# Designing a minibinder against a phage protein

A tryptophan stands out on one strand of the target, a phage protein. It shares the binding site with tyrosines, charged side chains, and a helix that runs into an asparagine-bearing loop. The starting design is a helical minibinder of 66 residues.

Target sequence: MIDVRGIANRLITNVNPNINAVLVVNNGYTIDEAGEQIPDYSEHDITVQLQSLSTRDLDHLGVINQQGQFIYAYARGQISALRRTKDKGSDKMKFAAYGEDDVSEWNVTQVIESYPAWVKVLLWRQ

Starting binder sequence: SIYAKILAEAYEGLKKALENGGNFEYMEKAFKRLEKKYPGYPKEIEEVFALFMEIIWEIGDIRAQQ

Computed backbone of the complex, before any changes:
């Protein structure tokens, strides 16, 4: 006998949960009254789903020998700033990764793919 | 029909994604293959891709509540 409910539960269980996250966009800086540079960040609500990289992925992205941890994030929500290329590599995402209780900060190193409703990014932390 | 073929191939990507953590890479690979195979149908391919991606996102929401 095929256990349809058991099969459905296994399929649902295999899917990584969505995580509420904050996208931190570096907008450069402003100058205060003393002439000092004040960093200008904005924060945006996003939803992410995390996926691991294989060794082949790390090699193809040219990061196989870099220290730290890399992970893919599929992001939706207020993501328009990620579609701007400019390149800075200074945007960040904050969330509690799977299995972690504390919020951690991840650098957005690349935008891998950009689609109308979501983007795929490569994240890094030490 | 061509649309039915697009749906069937996208569904194979969806099945693999659901079996592998919801990894969107399986949908992305299916999408890229469809674009090469049916270059005259970009709107249909995008519609099917968007629909199936929403299914994975919704399951991710269900998982987040557990």
């Amino acid at each position: 006998m095929i256990d349809v409910r058991g099969i459905a539960n296994r399929l649902i269980t295999n899917v990584n949960p969505n995580i509420n996250a904050v996208l931190v966009v570096n907008n450069g800086y402003t100058i205060d009254e003393a002439g000092e540079q004040i960093p200008d960040y904005s924060e945006h609500d996003i939803t992410v789903q995390l996926q691991s990289l294989s060794t082949r992925d790390l090699d193809h992205l040219g990061v196989i020998n870099q220290q730290g941890q890399f992970i893919y994030a599929y992001a939706r929500g207020q993501i328009s700033a990620l579609r701007r290329t400019k390149d800075k590599g200074s945007d960040k995402m904050k969330f509690a990764a799977y299995g972690e209780d504390d919020v951690s900060e991840w650098n957005v190193t690349q935008v891998i793919e950009s689609y109308p409703a979501w983007v795929k990014v490569l994240l890094w932390r030490q | 029909s061509i649309y039915a073929k697009i749906l069937a191939e996208a569904y194979e990507g969806l099945k693999k994604a659901l079996e592998n953590g919801g990894n969107f890479e399986y949908m992305e690979k299916a999408f890229k293959r469809l674009e090469k195979k049916y270059p005259g149908y970009p709107k249909e391919i995008e519609e099917v891709f968007a629909l199936f991606m929403e299914i994975i996102w919704e399951i991710g929401d269900i998982r987040a509540q557990q």

All structures and binding outcomes here are computer predictions, not measurements. Each candidate is made from the best design so far, called the incumbent, and is compared with it. Mutations always refer to the binder.

1. Carrying p.Lys16Leu, the binder forms a predicted interaction with the target that matches the incumbent's. Neither lysine nor leucine at this position in helix 1 makes steady contact with the target. Nearby, binder Leu18 comes to rest against target Leu11, without evident benefit, and the starting design stays.

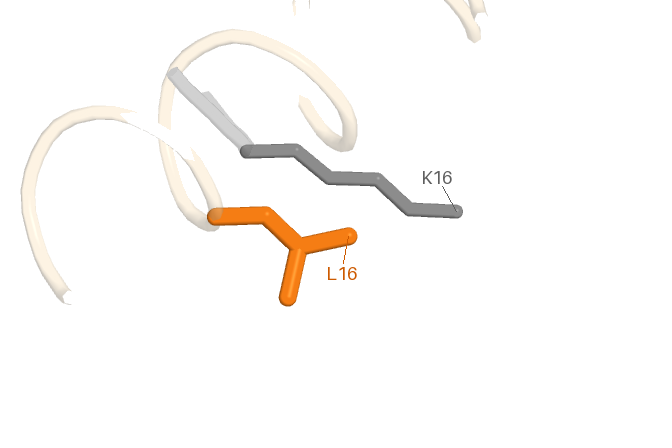
Close-up of p.Lys16Leu, with the old side chain gray and the new one orange; target residues, blue in the close-ups, are too distant to appear here. These views use one predicted model apiece and draw its polar contacts as dashes; a bond that most other predictions lack is treated as absent in the text.

2. The p.Glu28Phe variant is predicted to bind no differently from the incumbent. In helix 2, binder Glu28 lies against target Tyr115 and forms a salt bridge with target Lys120. Phenylalanine keeps the tyrosine contact and adds target Tyr74, while binder Glu25 takes over the salt bridge. Binder Phe49 and Trp57 each lose some packing, so gains and losses may cancel. The mutation is not kept.

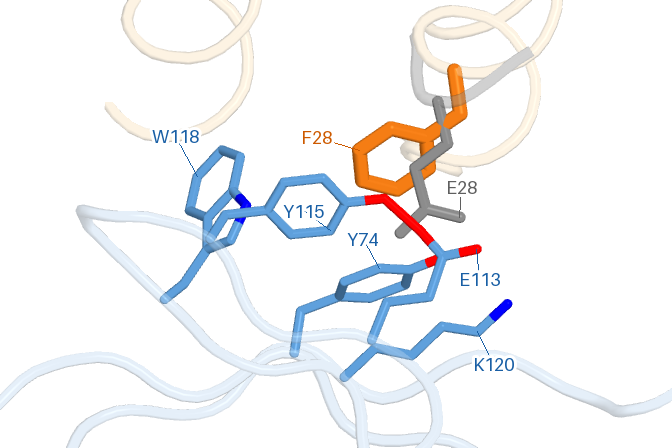
The p.Glu28Phe mutation with target Tyr74, Glu113, Tyr115, Trp118 and Lys120.

3. Following p.Phe49Asn, the binder is expected to bind more weakly than the incumbent. The phenylalanine, in helix 3, sits against target Tyr115 and Trp118, whereas asparagine offers only a hydrogen bond to that tryptophan. A small polar amide appears to be a poor substitute for a ring beside these aromatic residues, and phenylalanine stays.

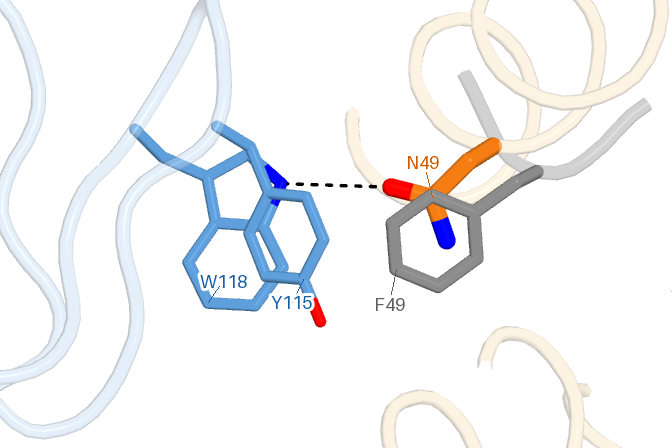
The p.Phe49Asn mutation with target Tyr115 and Trp118.

4. With p.Arg63Tyr, the modelled interaction is weaker than the incumbent's. Near the end of helix 3, the arginine hydrogen-bonds to the backbone of target Ile12, Thr13 and Val15, and lies along these residues and Pro17. Tyrosine preserves much of the packing but bonds only to Ile12. Its hydroxyl probably cannot replace a guanidinium group, which can donate to several carbonyls at once, so arginine remains.

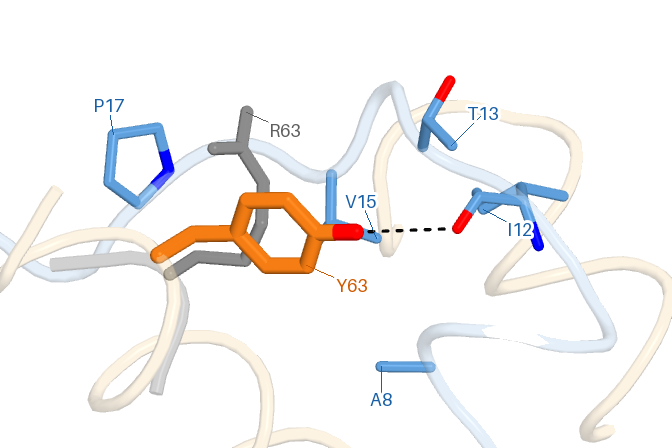
The p.Arg63Tyr mutation with target Ala8, Ile12, Thr13, Val15 and Pro17.

5. The p.Glu25Trp variant is a weaker predicted binder than the incumbent. It removes a like-charge pairing between binder Glu25, in helix 2, and target Asp57, and binder Leu18 gains a backbone hydrogen bond to target Asn14. The tryptophan, however, only grazes target Tyr74. A large ring with so little to rest on may be costly, though the contacts do not clearly explain the loss. The candidate is dropped.

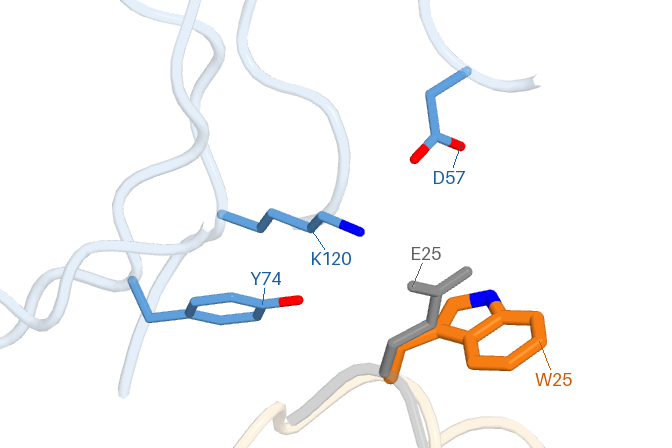
The p.Glu25Trp mutation with target Asp57, Tyr74 and Lys120.

6. Following p.Glu54Asp, the binder is predicted to bind about as strongly as before. The glutamate in helix 3 forms a salt bridge with target Arg76, which the shorter aspartate hardly reaches. That bridge seems to contribute little, as is common for ion pairs that compete with water. The incumbent stands.

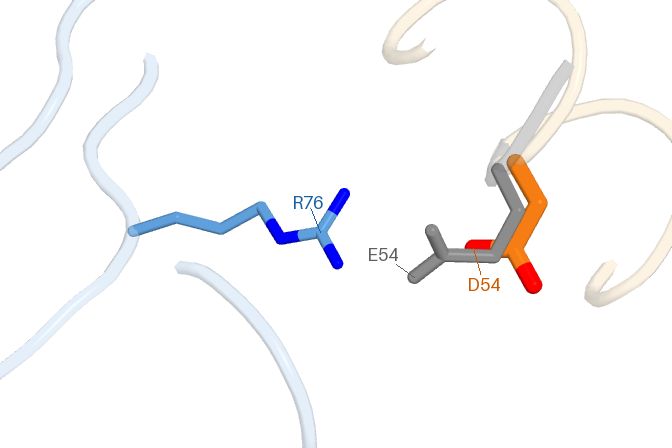
The p.Glu54Asp mutation with target Arg76.

7. Carrying p.Arg63Gly, the binder makes a weaker computed interaction than the incumbent. The arginine's hydrogen bonds to the target backbone disappear, leaving only faint contact with target Val15 and Pro17. Since both tyrosine and glycine fall short here, the position appears to need arginine's combination of reach and hydrogen-bond donors. Arginine is retained.

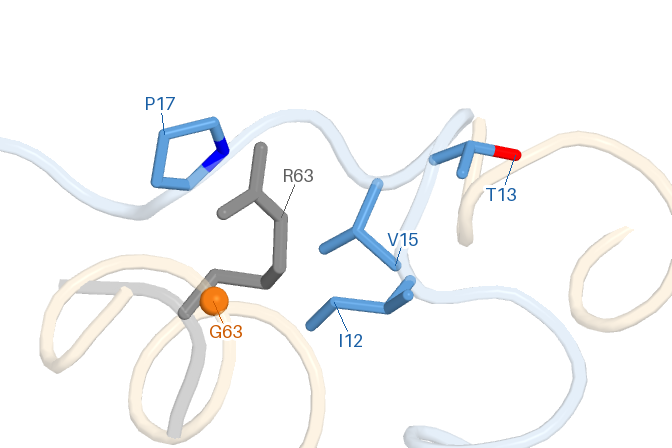
The p.Arg63Gly mutation with target Ile12, Thr13, Val15 and Pro17.

8. The p.Gly60Tyr variant is predicted to be a far weaker binder than the incumbent. Binder Gly60, in helix 3, makes a backbone-to-backbone hydrogen bond with target Asn18. The tyrosine variant cannot be placed reliably on the target, so its contacts are unknown. Plausibly, such a close approach of the main chains leaves no room for a ring. The mutation is discarded.

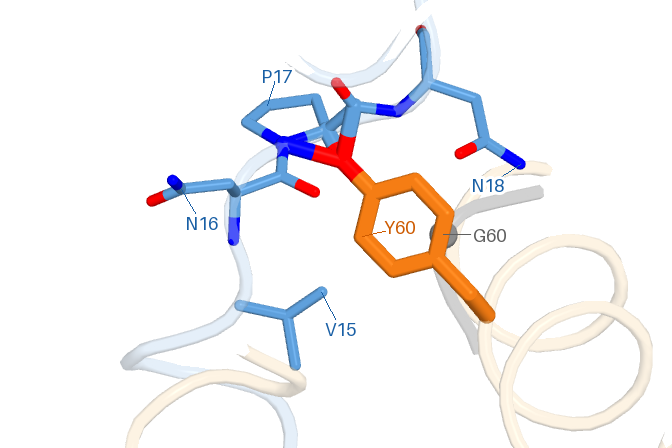
The p.Gly60Tyr mutation with target Val15, Asn16, Pro17 and Asn18.

9. After p.Leu18Met, modelled binding is about as strong as before. The leucine in helix 1 merely brushes target Leu11, Asn14 and Val15, while the more flexible methionine settles against Val15. This added nonpolar contact is apparently too modest to matter, and leucine stays.

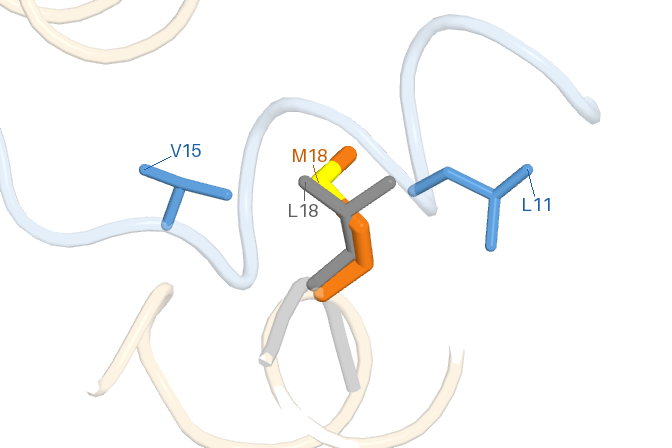
The p.Leu18Met mutation with target Leu11 and Val15.

10. Carrying p.Trp57Tyr, the binder matches the incumbent in predicted strength. From helix 3, the tryptophan spreads over target Asn18, Tyr74, Ala75, Arg76 and Trp118. Tyrosine covers less, but keeps the packing on Arg76 and Trp118 and the backbone hydrogen bond to Asn18. These shared contacts may be the ones that count. With no gain, tryptophan remains.

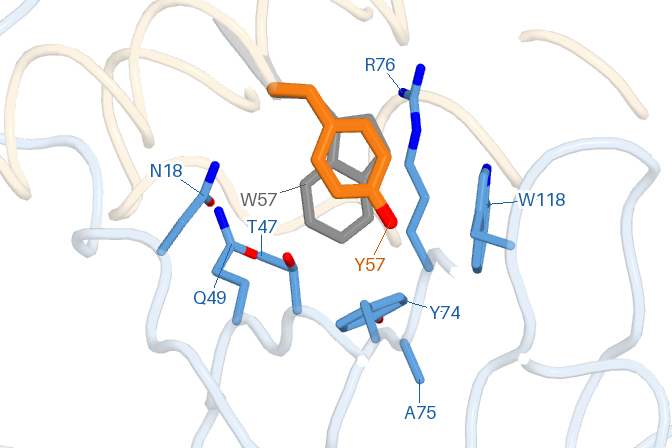
The p.Trp57Tyr mutation with target residues including Asn18, Tyr74, Ala75, Arg76 and Trp118.

11. The p.Glu28Ile variant is a stronger predicted binder than the incumbent. Isoleucine gives up the salt bridge to target Lys120, keeps contact with target Tyr115 and reaches target Trp118. Binder Gly22 also gains a backbone hydrogen bond to target Gln49, and binder Glu25 no longer sits close to target Asp57. Since phenylalanine brings no gain here, the compact branched shape probably matters as well as nonpolar character. This candidate becomes the incumbent.

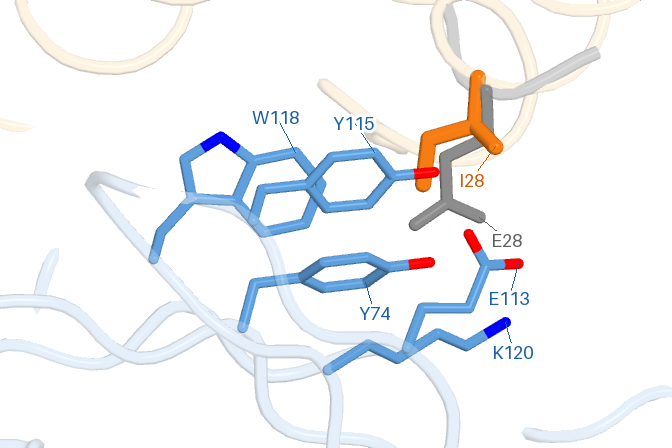
The p.Glu28Ile mutation with target Tyr74, Glu113, Tyr115, Trp118 and Lys120.

12. Following p.Gly40Lys, the binder is expected to bind as strongly as the new incumbent. The position lies in a binder loop, where neither residue has a lasting partner on the target. The added charge seems to be tolerated, but it is not carried forward.

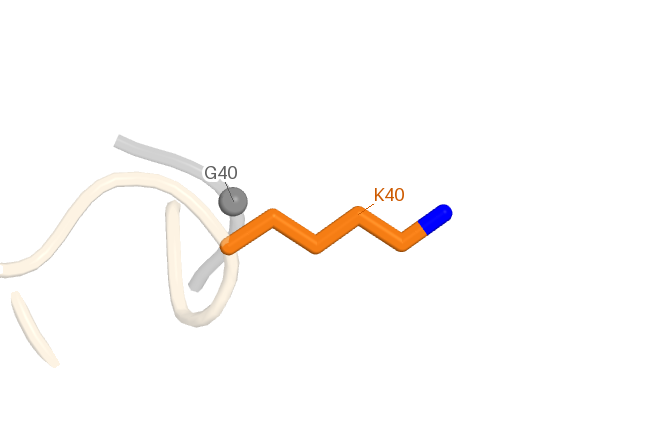
The p.Gly40Lys mutation, with no target residue near enough to draw.

13. With p.Lys32Arg, the computed interaction is on a par with the incumbent's. Either side chain extends from helix 2 to form a salt bridge with target Glu113, which suggests that either positive group serves. A main-chain hydrogen bond also appears between binder Gly21 and target Asn14, without shifting the result. Lysine stays.

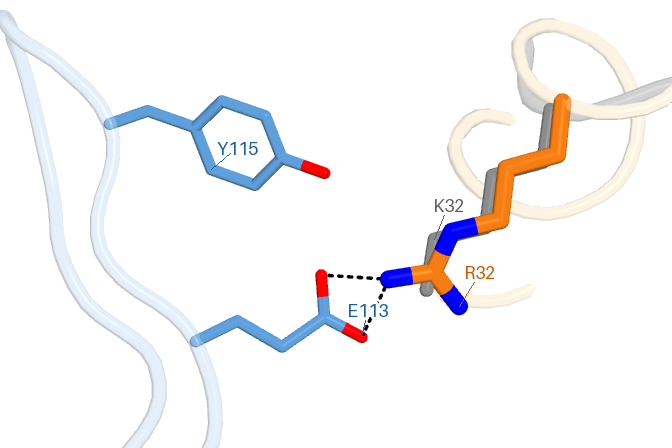
The p.Lys32Arg mutation with target Glu113 and Tyr115.

14. The p.Glu54Asp variant, now made in the Ile28 binder, is again indistinguishable from the incumbent in predicted binding. Aspartate loses the bridge to target Arg76 and finds no steady replacement, while the bond between binder Gly21 and target Asn14 appears here too. The repeat supports the inference that this bridge is dispensable. The incumbent is unchanged.

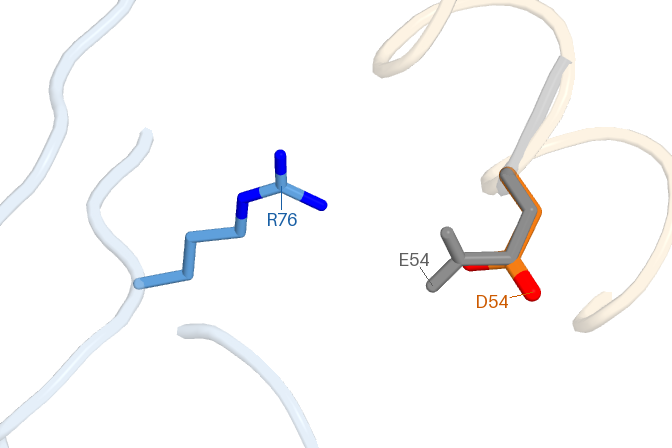
The p.Glu54Asp mutation beside target Arg76.

15. Following p.Phe31Arg, the binder is predicted to bind more strongly. In the incumbent, this helix 2 phenylalanine only skims target Tyr115, whereas arginine packs against it, perhaps helped by the attraction of a cation to an aromatic ring. Binder Phe24, Glu46 and Trp57 gain packing on target Trp118, Pro116 and Thr47 respectively, although binder Phe49 leaves Tyr115. The benefit may therefore be spread across the interface. Arg31 joins Ile28 in the incumbent.

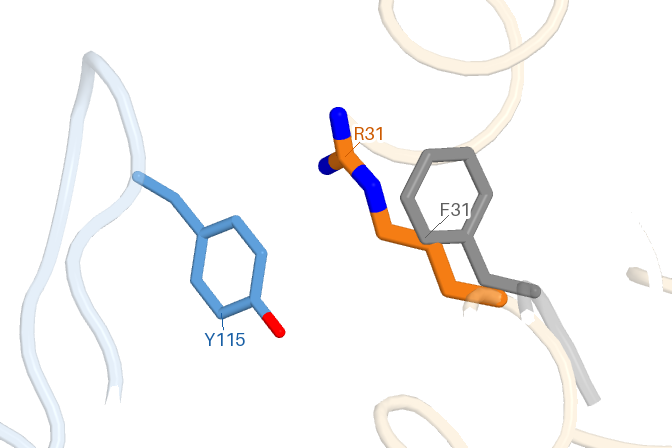
The p.Phe31Arg mutation with target Tyr115.

16. Carrying p.Ile28Glu, which restores the starting residue, the binder forms a far weaker predicted interaction than the incumbent. Isoleucine now rests on target Glu113 and Trp118. Glutamate regains the salt bridge to target Lys120 and hydrogen-bonds to target Tyr74, but it leaves Trp118 and brings its negative charge close to Glu113. Binder Glu25 loses its own bridge to Lys120, and binder Phe24 loses Trp118 as binder Arg31 and Phe49 meet that ring. Repulsion and rearranged packing probably outweigh the new polar bonds. Isoleucine stays.

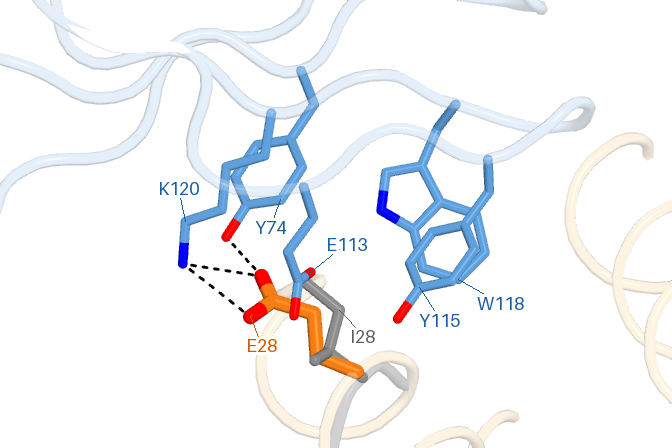
The p.Ile28Glu mutation with target Tyr74, Glu113, Tyr115, Trp118 and Lys120.

17. The p.Phe52Asn variant is a weaker modelled binder than the incumbent. Neither residue at this helix 3 position steadily touches the target, so interface contacts do not explain the result. The phenylalanine may support the binder's own fold, and it is retained.

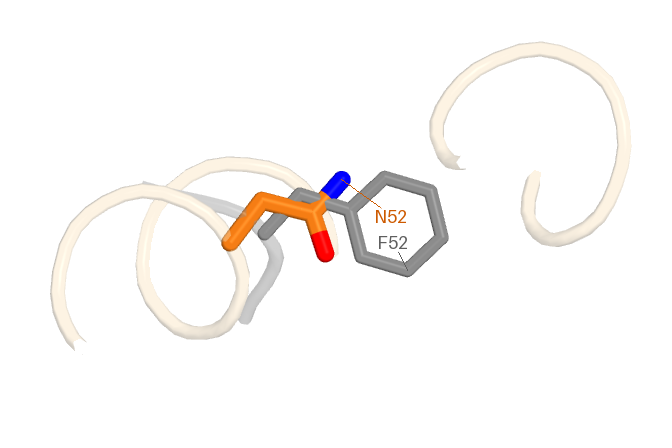
The p.Phe52Asn mutation, with no target residue near enough to draw.

18. Following p.Asn23Asp, the binder is expected to bind more strongly than the incumbent. In the loop before helix 2, both residues lie against target Gln51. Aspartate adds a hydrogen bond to target Tyr74, which asparagine makes in the starting design but not in the incumbent. The backbone of binder Glu25 also gains a bond to that tyrosine. A carboxylate is a good hydrogen-bond acceptor and may also steady the start of the helix. The mutation is kept.

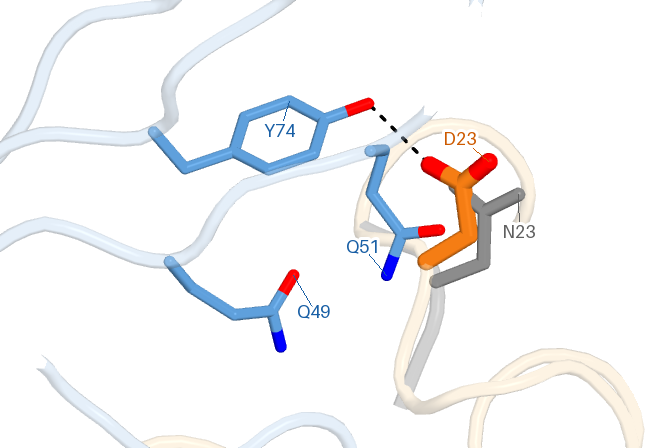
The p.Asn23Asp mutation with target Gln49, Gln51 and Tyr74.

The best design overall is p.Asn23Asp/p.Glu28Ile/p.Phe31Arg. It is predicted to bind far more strongly than the starting design, and its interface is modelled with confidence.

Final binder sequence: SIYAKILAEAYEGLKKALENGGDFEYMIKARKRLEKKYPGYPKEIEEVFALFMEIIWEIGDIRAQQ

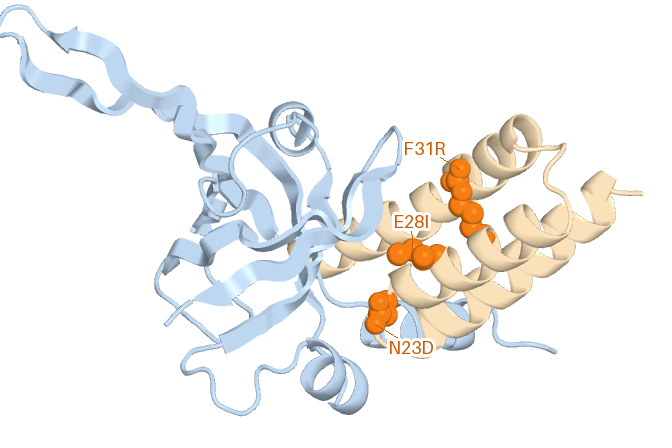
The whole final complex, with the target pale blue, the binder pale orange and the side chains that differ from the start as orange spheres.

Around target Tyr74, Tyr115 and Trp118, the predictions favor a binder with aspartate at 23, a compact nonpolar side chain at 28, arginine at 31 and phenylalanine over asparagine at 49. Tryptophan and tyrosine both serve at binder position 57. Binder Phe24 and Met53 also cover this patch, though neither is varied. At the target's helix and adjoining loop, the predictions favor binder Gly60 for a close backbone approach and Arg63 for hydrogen bonds to the main chain. Either lysine or arginine suits binder position 32, and the salt bridge from 54 appears optional.

The binder changes to avoid, by the same predictions, are glutamate at 28 beside target Glu113, a bulky ring at 60, tryptophan at 25, loss of Arg63, and asparagine in place of Phe49 or Phe52.